# Fitting a helical minibinder to a Pedobacter DUF4288 protein

How can a small helical protein cover a surface that mixes greasy side chains with lysines, amides and hydroxyls? Burying hydrocarbon is favorable, but a polar group stripped of water needs a new partner. That is the problem posed by this site on a DUF4288 domain-containing protein from Pedobacter, built from helices, strands and loops.

Target sequence: MKSKTFKLYYIMKWFAVKYIFRIISGEGKHSPQFDEQTRLLLSADKLNAFEKARSLAGQLNKSFRNRFGDLVSWKFVEIVEINEVANPEDGVEINSTIIEPENVTGFLEEIRLKKNYLSENTLSLNF

Starting design, a 77-residue minibinder: DEEFFKMLAKQLRFMNPEDQFQTAQEIVNAFIKHGVDLEDIKEFFEEMLKYFEENGEEDIAKTVREFLKLLEALMKQ

This is the structural model for those sequences.
Amino acid sequence: MKSKTFKLYYIMKWFAVKYIFRIISGEGKHSPQFDEQTRLLLSADKLNAFEKARSLAGQLNKSFRNRFGDLVSWKFVEIVEINEVANPEDGVEINSTIIEPENVTGFLEEIRLKKNYLSENTLSLNF
Amino acid sequence: DEEFFKMLAKQLRFMNPEDQFQTAQEIVNAFIKHGVDLEDIKEFFEEMLKYFEENGEEDIAKTVREFLKLLEALMKQ
């Protein structure tokens, strides 16, 4: 088992693929919302991973009716990132993005707000 | 490796059975391309099946069982 799994990791790779979906509620008359999903796909190389990711996008579309009876649906927009990742384990880097903001103070405040949201909701996510 | 099968299950859950089969075929093709014989490939899928059965991945397990039957049939030719 271990040796066969190691061999596969040398010939098949994991790719972190970032999908963008538009969320449509009702007849699309609400402010546009977008969902950014990063998913792992097993593939031999980056080109194959991209083609595979696009072919699977339709199976990632979802919909449900909310409590008002409105249809809420995800519609695939595009794949915007593909990165090879090391074999999944604690501490593995899934993605890295270098950002050069034009307004550093505004960027840091946005980060502070995201950190505060995460801190306030951590217990609700631990279940 | 348990972590590998765990991550693979996460990918396979949103796929229909046909795409699950295609993923299995991709794995077999990669093994064959790198010189792994069919008996070792079969053992890999048997370990995968055992993991999925033990961890409640019954829909995926069903697909792997069907794929193993195909693989075994090909090995007899």
């Amino acid at each position: 088992m271990k040796s066969k799994t190691f061999k596969l990791y040398y010939i098949m790779k994991w790719f972190a693929v970032k999908y963008i979906f538009r969320i449509i509620s009702g007849e699309g008359k609400h402010s546009p919302q977008f969902d950014e999903q990063t998913r792992l796909l097993l593939s031999a190389d980056k080109l194959n991973a991209f083609e595979k990711a696009r072919s699977l996008a339709g199976q990632l579309n979802k919909s449900f009716r909310n409590r008002f009876g409105d249809l809420v649906s995800w519609k695939f927009v595009e794949i915007v990132e593909i990165n090879e990742v090391a074999n999944p384990e604690d501490g593995v880097e899934i993605n890295s993005t270098i950002i050069e903001p034009e307004n550093v103070t505004g960027f840091l405040e946005e980060i502070r707000l995201k950190k505060n949201y995460l801190s306030e909701n951590t217990l609700s996510l631990n279940f | 490796d348990e972590e590998f099968f765990k991550m693979l299950a996460k990918q396979l859950r949103f796929m229909n059975p046909e795409d699950q089969f295609q993923t299995a075929q991709e794995i077999v093709n990669a093994f064959i391309k790198h010189g792994v014989d069919l008996e070792d490939i079969k053992e890999f899928f048997e370990e995968m099946l055992k993991y999925f059965e033990e961890n409640g991945e019954e829909d995926i397990a069903k697909t792997v069982r069907e794929f193993l039957k195909l693989l075994e049939a090909l090995m007899k030719q």

Every structure and outcome here is a computed prediction rather than a laboratory measurement. The starting design, which the prediction cannot place reliably on the target, is our first running best. Substitutions always refer to the binder.

## 1. F14->M

What happens when an aromatic ring in helix 1 becomes a flexible thioether?

Result: The predicted effect is neutral. Neither version settles into a dependable pose, so there are no contacts to compare, and the starting design stays.

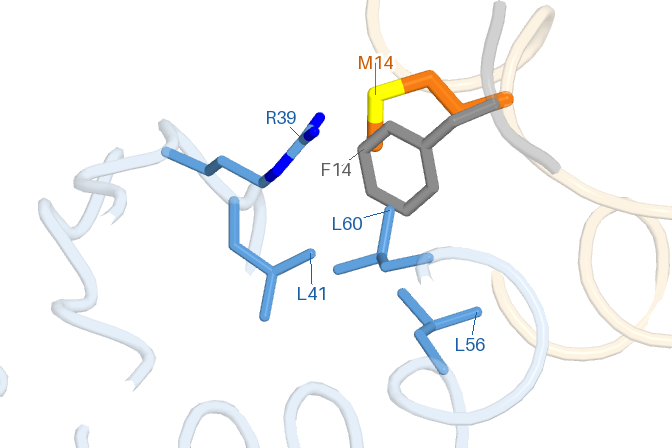
F14->M with target R39, L41, L56 and L60, showing the old side chain in gray, the new one in orange and target residues in blue. These views use one predicted model apiece and draw its polar contacts as dashes; the description keeps to bonds found in a majority of the models.

## 2. F14->L

How does a branched aliphatic side chain fare at the same position?

Result: The variant scores level with the running best and is set aside. Its placement is still uncertain, which leaves the role of this position open.

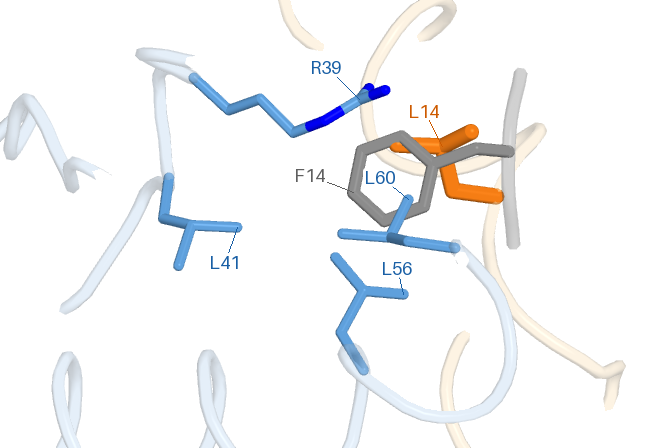
F14->L with target R39, L41, L56 and L60.

## 3. E3->R + F5->Y + D40->E

What follows from a charge reversal and an added hydroxyl in helix 1, plus a longer acid in helix 3?

Result: Affinity is expected to stay about the same. No clear binding mode emerges, and none of the three is kept.

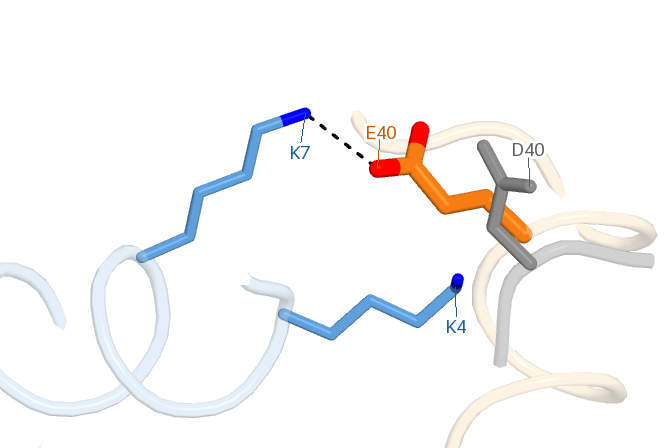
D40->E with target K4 and K7.

## 4. L8->R

What does a positive charge do in place of a helix 1 leucine?

Result: This is expected to be a weaker binder and is dropped. With no reliable pose before or after, contacts cannot tell us why.

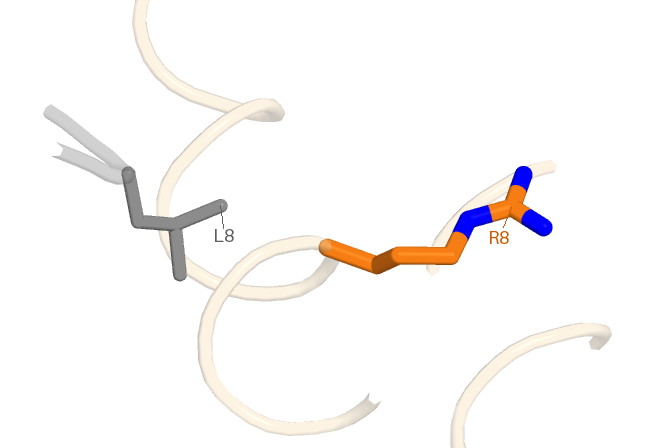
L8->R with the old binder overlaid on the new pose, and no target residue near enough to draw.

## 5. L8->D

And a negative charge there?

Result: The variant scores below the running best and is discarded, again without a trustworthy pose. Since both charges fare poorly, binder position 8 probably needs a nonpolar side chain.

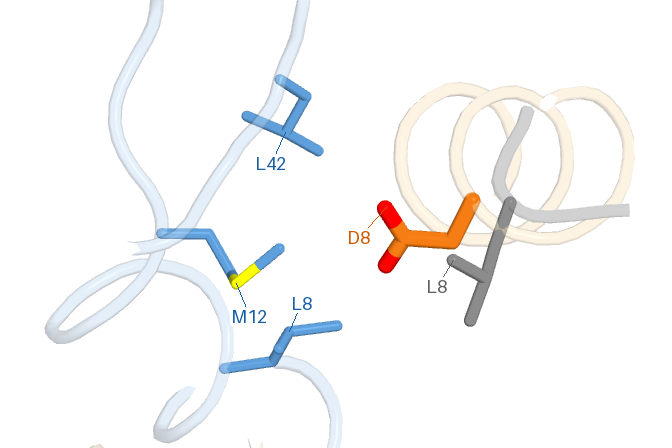
L8->D with target L8, M12 and L42, the old binder overlaid on the new pose.

## 6. I27->M

What if a β-branched residue in helix 2 becomes a longer, unbranched one?

Result: The substitution is expected to enhance affinity and gives a new running best. A well-defined pose appears, with binder M27 resting against target M12 and L42. Methionine's reach and flexibility plausibly let it fit this hydrophobic patch where isoleucine could not.

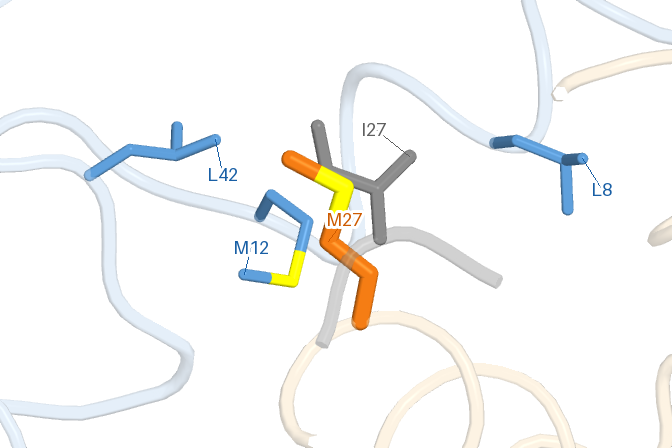
I27->M with target L8, M12 and L42.

## 7. D19->Q

How does a helix 2 acid compare with a longer, neutral amide?

Result: The predicted effect is positive, and Q19 is carried forward. Binder D19 lay against target L56 and hydrogen-bonded to target Q59; glutamine keeps only the hydrogen bond. Binder F14 gains packing and a backbone hydrogen bond with target Q59, and binder M15 meets target K52. Hydrogen bonds from binder N16 to target Q59 and binder T23 to target K52 disappear. Removing a charge from beside a leucine may be what helps.

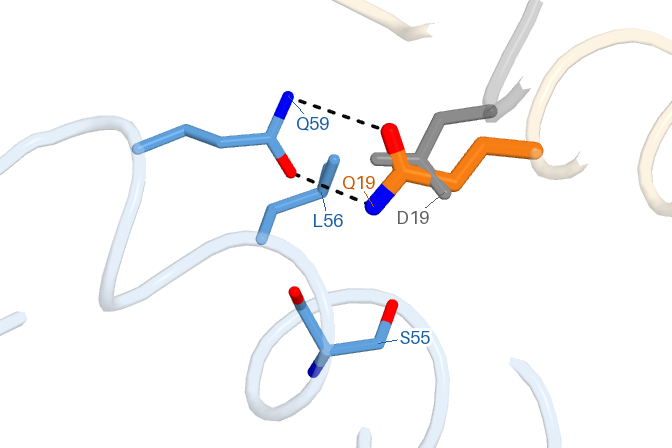
D19->Q with target S55, L56 and Q59.

## 8. E3->I + V28->K + E66->Q

What comes of removing acids from helices 1 and 4 while adding a lysine to helix 2?

Result: This is expected to be a stronger binder, and it becomes the running best. Binder I3 just grazes target P88, where glutamate had no lasting contact; positions 28 and 66 have none before or after. Binder F4 and M7 now meet target L8 and L40, respectively, and binder D1 forms a salt bridge with target K7. Binder M15 leaves target L56, and binder V36 leaves target L8. Helix 1 may be seated better, but no single substitution can take the credit.

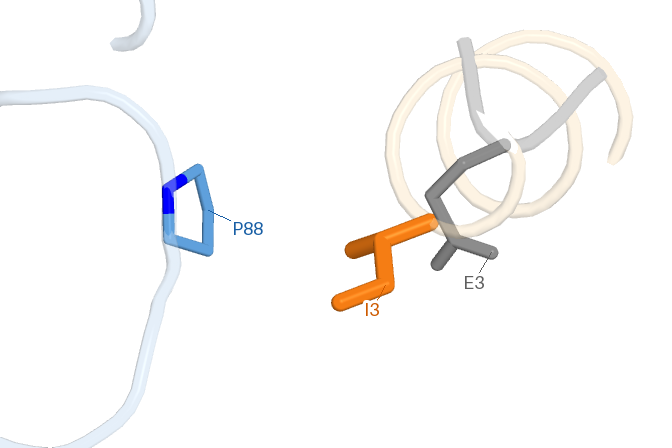
E3->I with target P88.

## 9. T23->M + K50->E + L74->V

What about a methionine in helix 2, a charge reversal in helix 3 and a smaller side chain in helix 4?

Result: The variant scores above the running best and replaces it. Binder T23 only brushed target K52, whereas M23 lies against target L42, as binder L8 now does too. Positions 50 and 74 make no persistent target contact. Binder F4 gains target N87 and binder F31 gains target K7, while the D1 salt bridge goes and binder F31 and V36 leave target F6. Fuller burial of target L42 is a plausible explanation, though M23 is not tested alone.

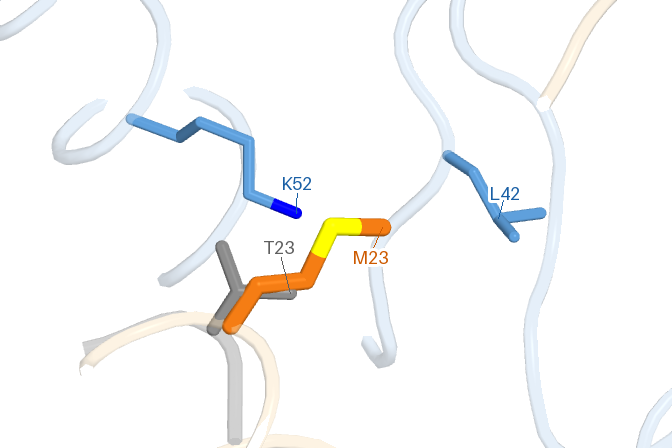
T23->M with target L42 and K52.

## 10. F14->N + E26->K + E43->Q

How does the interface respond to amides in helices 1 and 3 and a reversed charge in helix 2?

Result: The combination is expected to reduce affinity sharply and is rejected. Binder N14 retains the backbone hydrogen bond to target Q59 but loses the ring's packing on L56, Q59 and L60. Binder E26 had hydrogen bonds to target S43 and the A44 backbone, plus a salt bridge to K52; lysine instead pairs with target N48 and E51. Binder position 43 stays peripheral. A new salt bridge apparently cannot offset the combined losses.

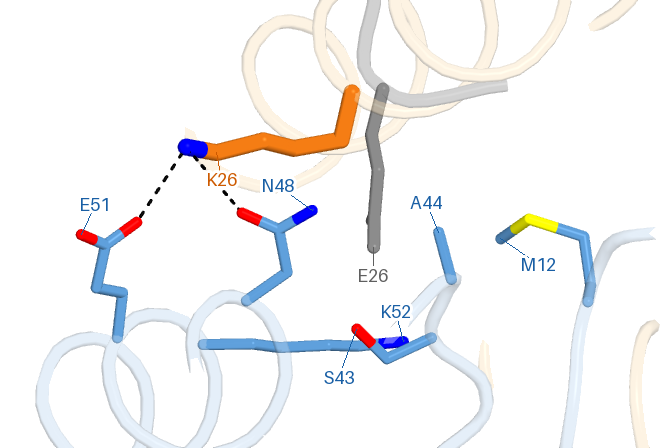
E26->K with target M12, S43, A44, N48, E51 and K52.

## 11. M7->L + Q11->E + L70->I

What do two hydrophobic swaps and a new acid in helix 1 bring?

Result: The predicted effect is neutral, so the running best stands. Binder L7 meets target W14, L40 and P88 as methionine did, and position 70 stays off the interface. Binder E11 keeps the hydrogen bond to the target L42 backbone but stops packing on that residue. It gains a salt bridge to target K52 as binder E26 loses its own, so the lysine may simply have changed partners.

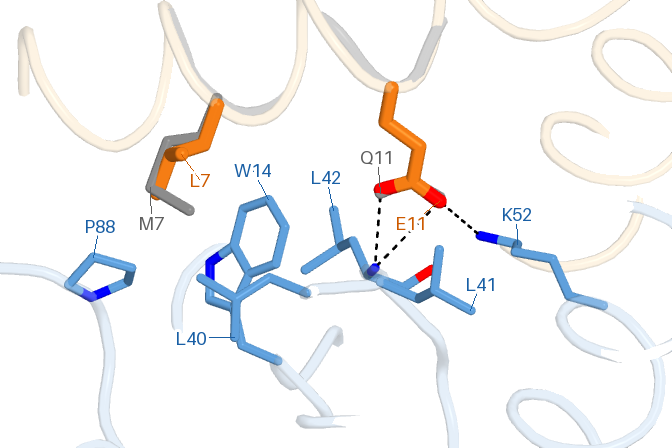
Q11->E and M7->L with target W14, L40, L41, L42, K52 and P88.

## 12. M7->L

What does that leucine do by itself?

Result: It scores on a par with the running best and is not adopted. Binder L7 holds target W14 and P88 but lets go of L40, while binder I3 picks up target E89. Either medium-sized hydrophobe seems adequate here.

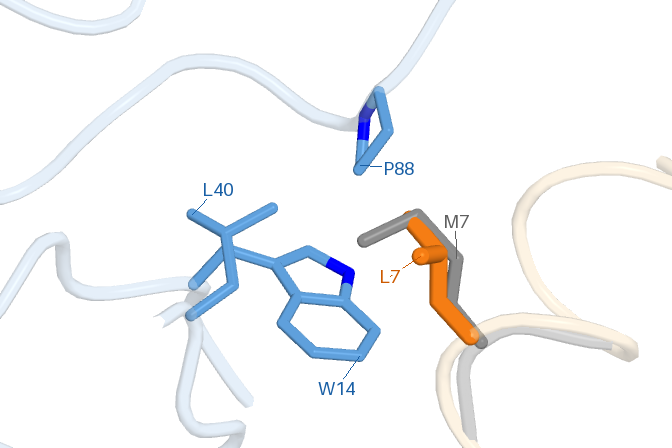
M7->L with target W14, L40 and P88.

## 13. I3->F + L8->G + Q19->G

What happens with a ring at position 3 and glycines in helices 1 and 2?

Result: This is expected to be a much weaker binder and is discarded. Binder F3 sits on target P88 as isoleucine did. However, G8 gives up target L42, and G19 forfeits the hydrogen bonds that Q19 makes in the running best to target S55 and Q59. Binder F4 also slips off target L8, W14 and L42. The glycines probably cost both contacts and helix stability, though their shares cannot be separated.

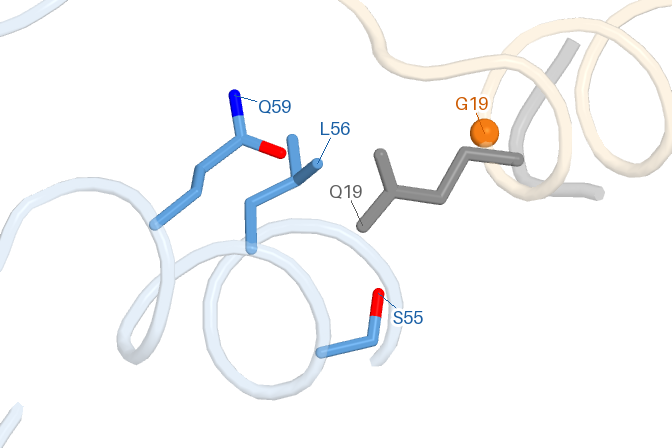
Q19->G with target S55, L56 and Q59.

## 14. F14->M

How does this substitution fare now that the binder has a defined pose?

Result: Little change in affinity is expected, and F14 stays. Methionine keeps contact with target L56 but loses L60 and both interactions with Q59. Covering L56 may be enough; the contacts do not otherwise explain why these losses cost so little.

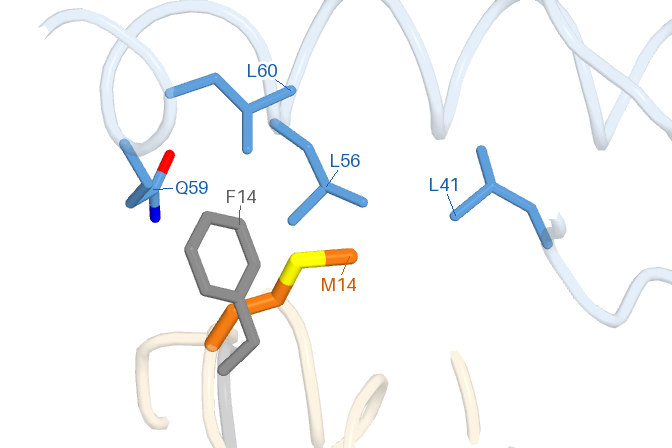
F14->M with target L41, L56, Q59 and L60.

## 15. L8->I + E26->I + F45->Y

What follows from isoleucines in helices 1 and 2 and a tyrosine in helix 3?

Result: The predicted effect is strongly negative, and the variant is dropped. The pose itself becomes unreliable. Previously, binder L8 rested on target L42, binder F45 rested on target L8, and binder E26 bonded to target S43, A44 and K52. Isoleucine cannot replace those polar bonds, but the added branching at 8 or hydroxyl at 45 could also contribute.

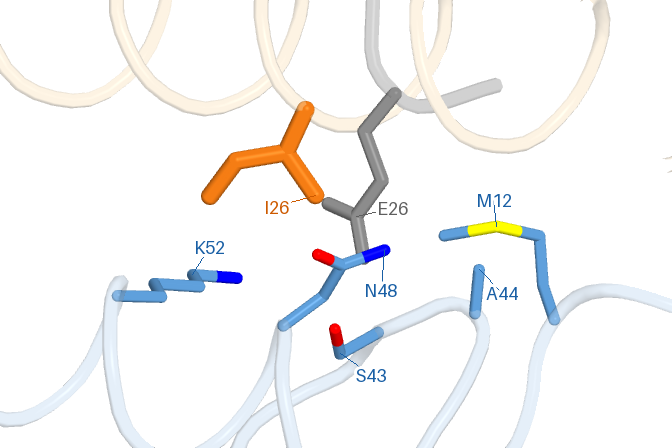
E26->I with target M12, S43, A44, N48 and K52.

## 16. M7->W + E43->W + F44->V

What if two positions gain indole rings while a helix 3 phenylalanine shrinks?

Result: The variant scores below the running best and is not kept. Binder W7 has the same three partners as methionine, and W43 settles against target K4. Binder F44 covered target F6, L8 and Y9, whereas valine meets K4 and T5. Although binder D40 gains salt bridges to target K4 and K7, binder M27 leaves target L8. Uncovering that hydrophobic patch may outweigh the new ion pairs.

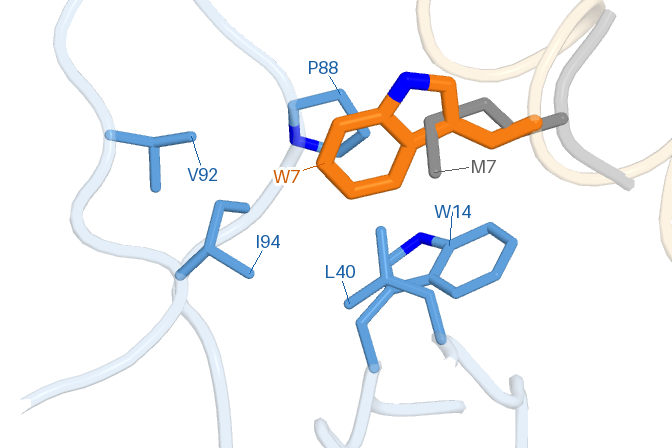
M7->W with target W14, L40, P88, V92 and I94.

## 17. E43->F

What does a single aromatic substitution at position 43 do?

Result: This is expected to be an equally strong binder, and E43 remains. Glutamate only skimmed target K4 and F6; phenylalanine lies against target F6, as binder F5 now does too. Extra packing at this probably exposed edge seems to add little.

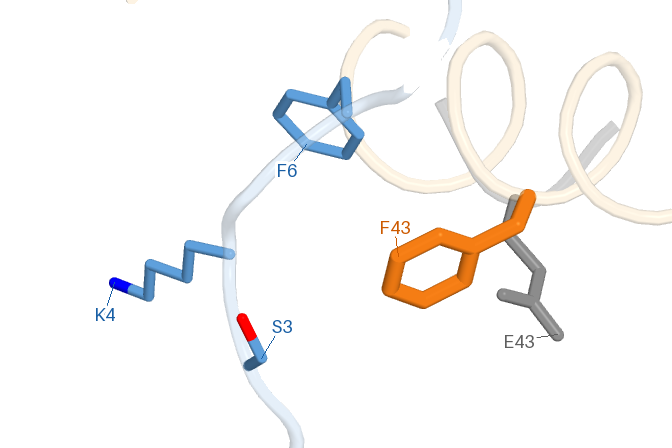
E43->F with target S3, K4 and F6.

## 18. F4->Y + D40->N + F44->S

How do an added hydroxyl in helix 1 and two neutral polar residues in helix 3 fare?

Result: Together they are expected to reduce affinity and are rejected. Binder Y4 keeps most of the ring's partners, trading target N87 for a hydrogen bond to the target M12 backbone. Binder N40 moves from target K7 to F6, losing a hydrogen bond, and S44 retains only target F6. Binder Q19 also loses target S55. As in variant 16, a smaller residue 44 abandons target L8 and Y9, which suggests, without isolating it, that the ring matters.

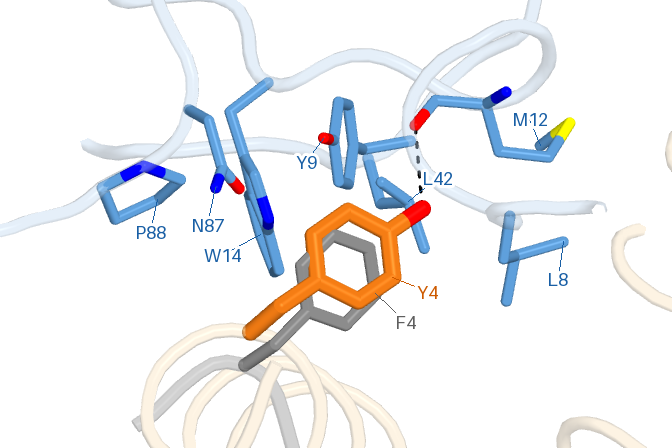
F4->Y with target L8, Y9, M12, W14, L42, N87 and P88.

## 19. E26->H

What changes when this helix 2 carboxylate becomes an imidazole?

Result: The variant scores below the running best and is set aside. Binder H26 keeps the hydrogen bonds to target S43 and the A44 backbone and adds one to N48, but the K52 salt bridge is gone. Binder Q11 gains a hydrogen bond to that lysine while losing its packing on target L42. Since lysine and isoleucine at 26 also appear in variants predicted to be weaker, negative charge probably matters here.

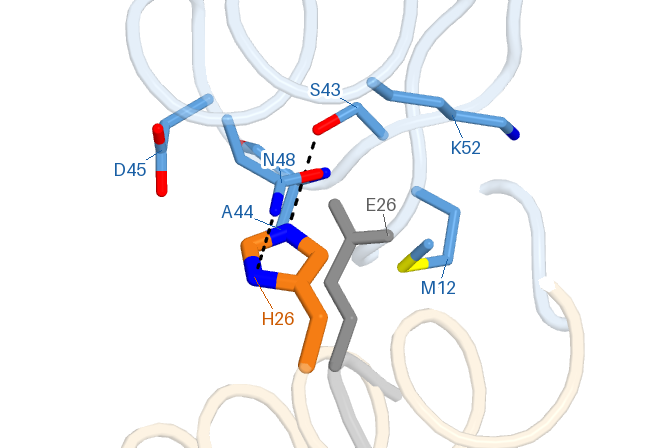
E26->H with target M12, S43, A44, D45, N48 and K52.

## The resulting design

The best design overall is variant 9, carrying E3->I + D19->Q + T23->M + I27->M + V28->K + K50->E + E66->Q + L74->V. It scores far above the start and has a confidently predicted interface.

Final sequence: DEIFFKMLAKQLRFMNPEQQFQMAQEMKNAFIKHGVDLEDIKEFFEEMLEYFEENGEEDIAKTVRQFLKLLEAVMKQ

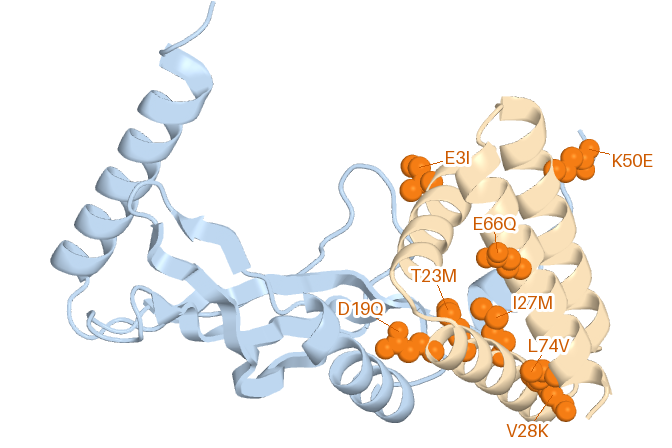
The final complex, with the target in pale blue, the binder in pale orange and side chains that differ from the start as orange spheres.

## What does this target want?

The predictions favor broad hydrophobic cover over target L8, Y9, M12, W14 and L42. The binder supplies it with rings at 4, 31, 44 and 45, leucine at 8, and methionines at 23 and 27, of which M27 has the most direct support. Binder position 7 accepts methionine or leucine against target W14 and P88, and position 14 accepts phenylalanine or methionine against target L56.

At the polar rim, the predictions favor glutamine at binder 19 for target S55 and Q59, and glutamate at binder 26 for target S43, A44 and K52. Glutamine at binder 11 provides a hydrogen bond to the target L42 backbone.

They disfavor charge at binder 8 and replacing E26. On the less certain evidence of combined substitutions, they also disfavor glycines in the contacting helices and a small residue at 44. Extra packing at binder 43 brings no predicted gain.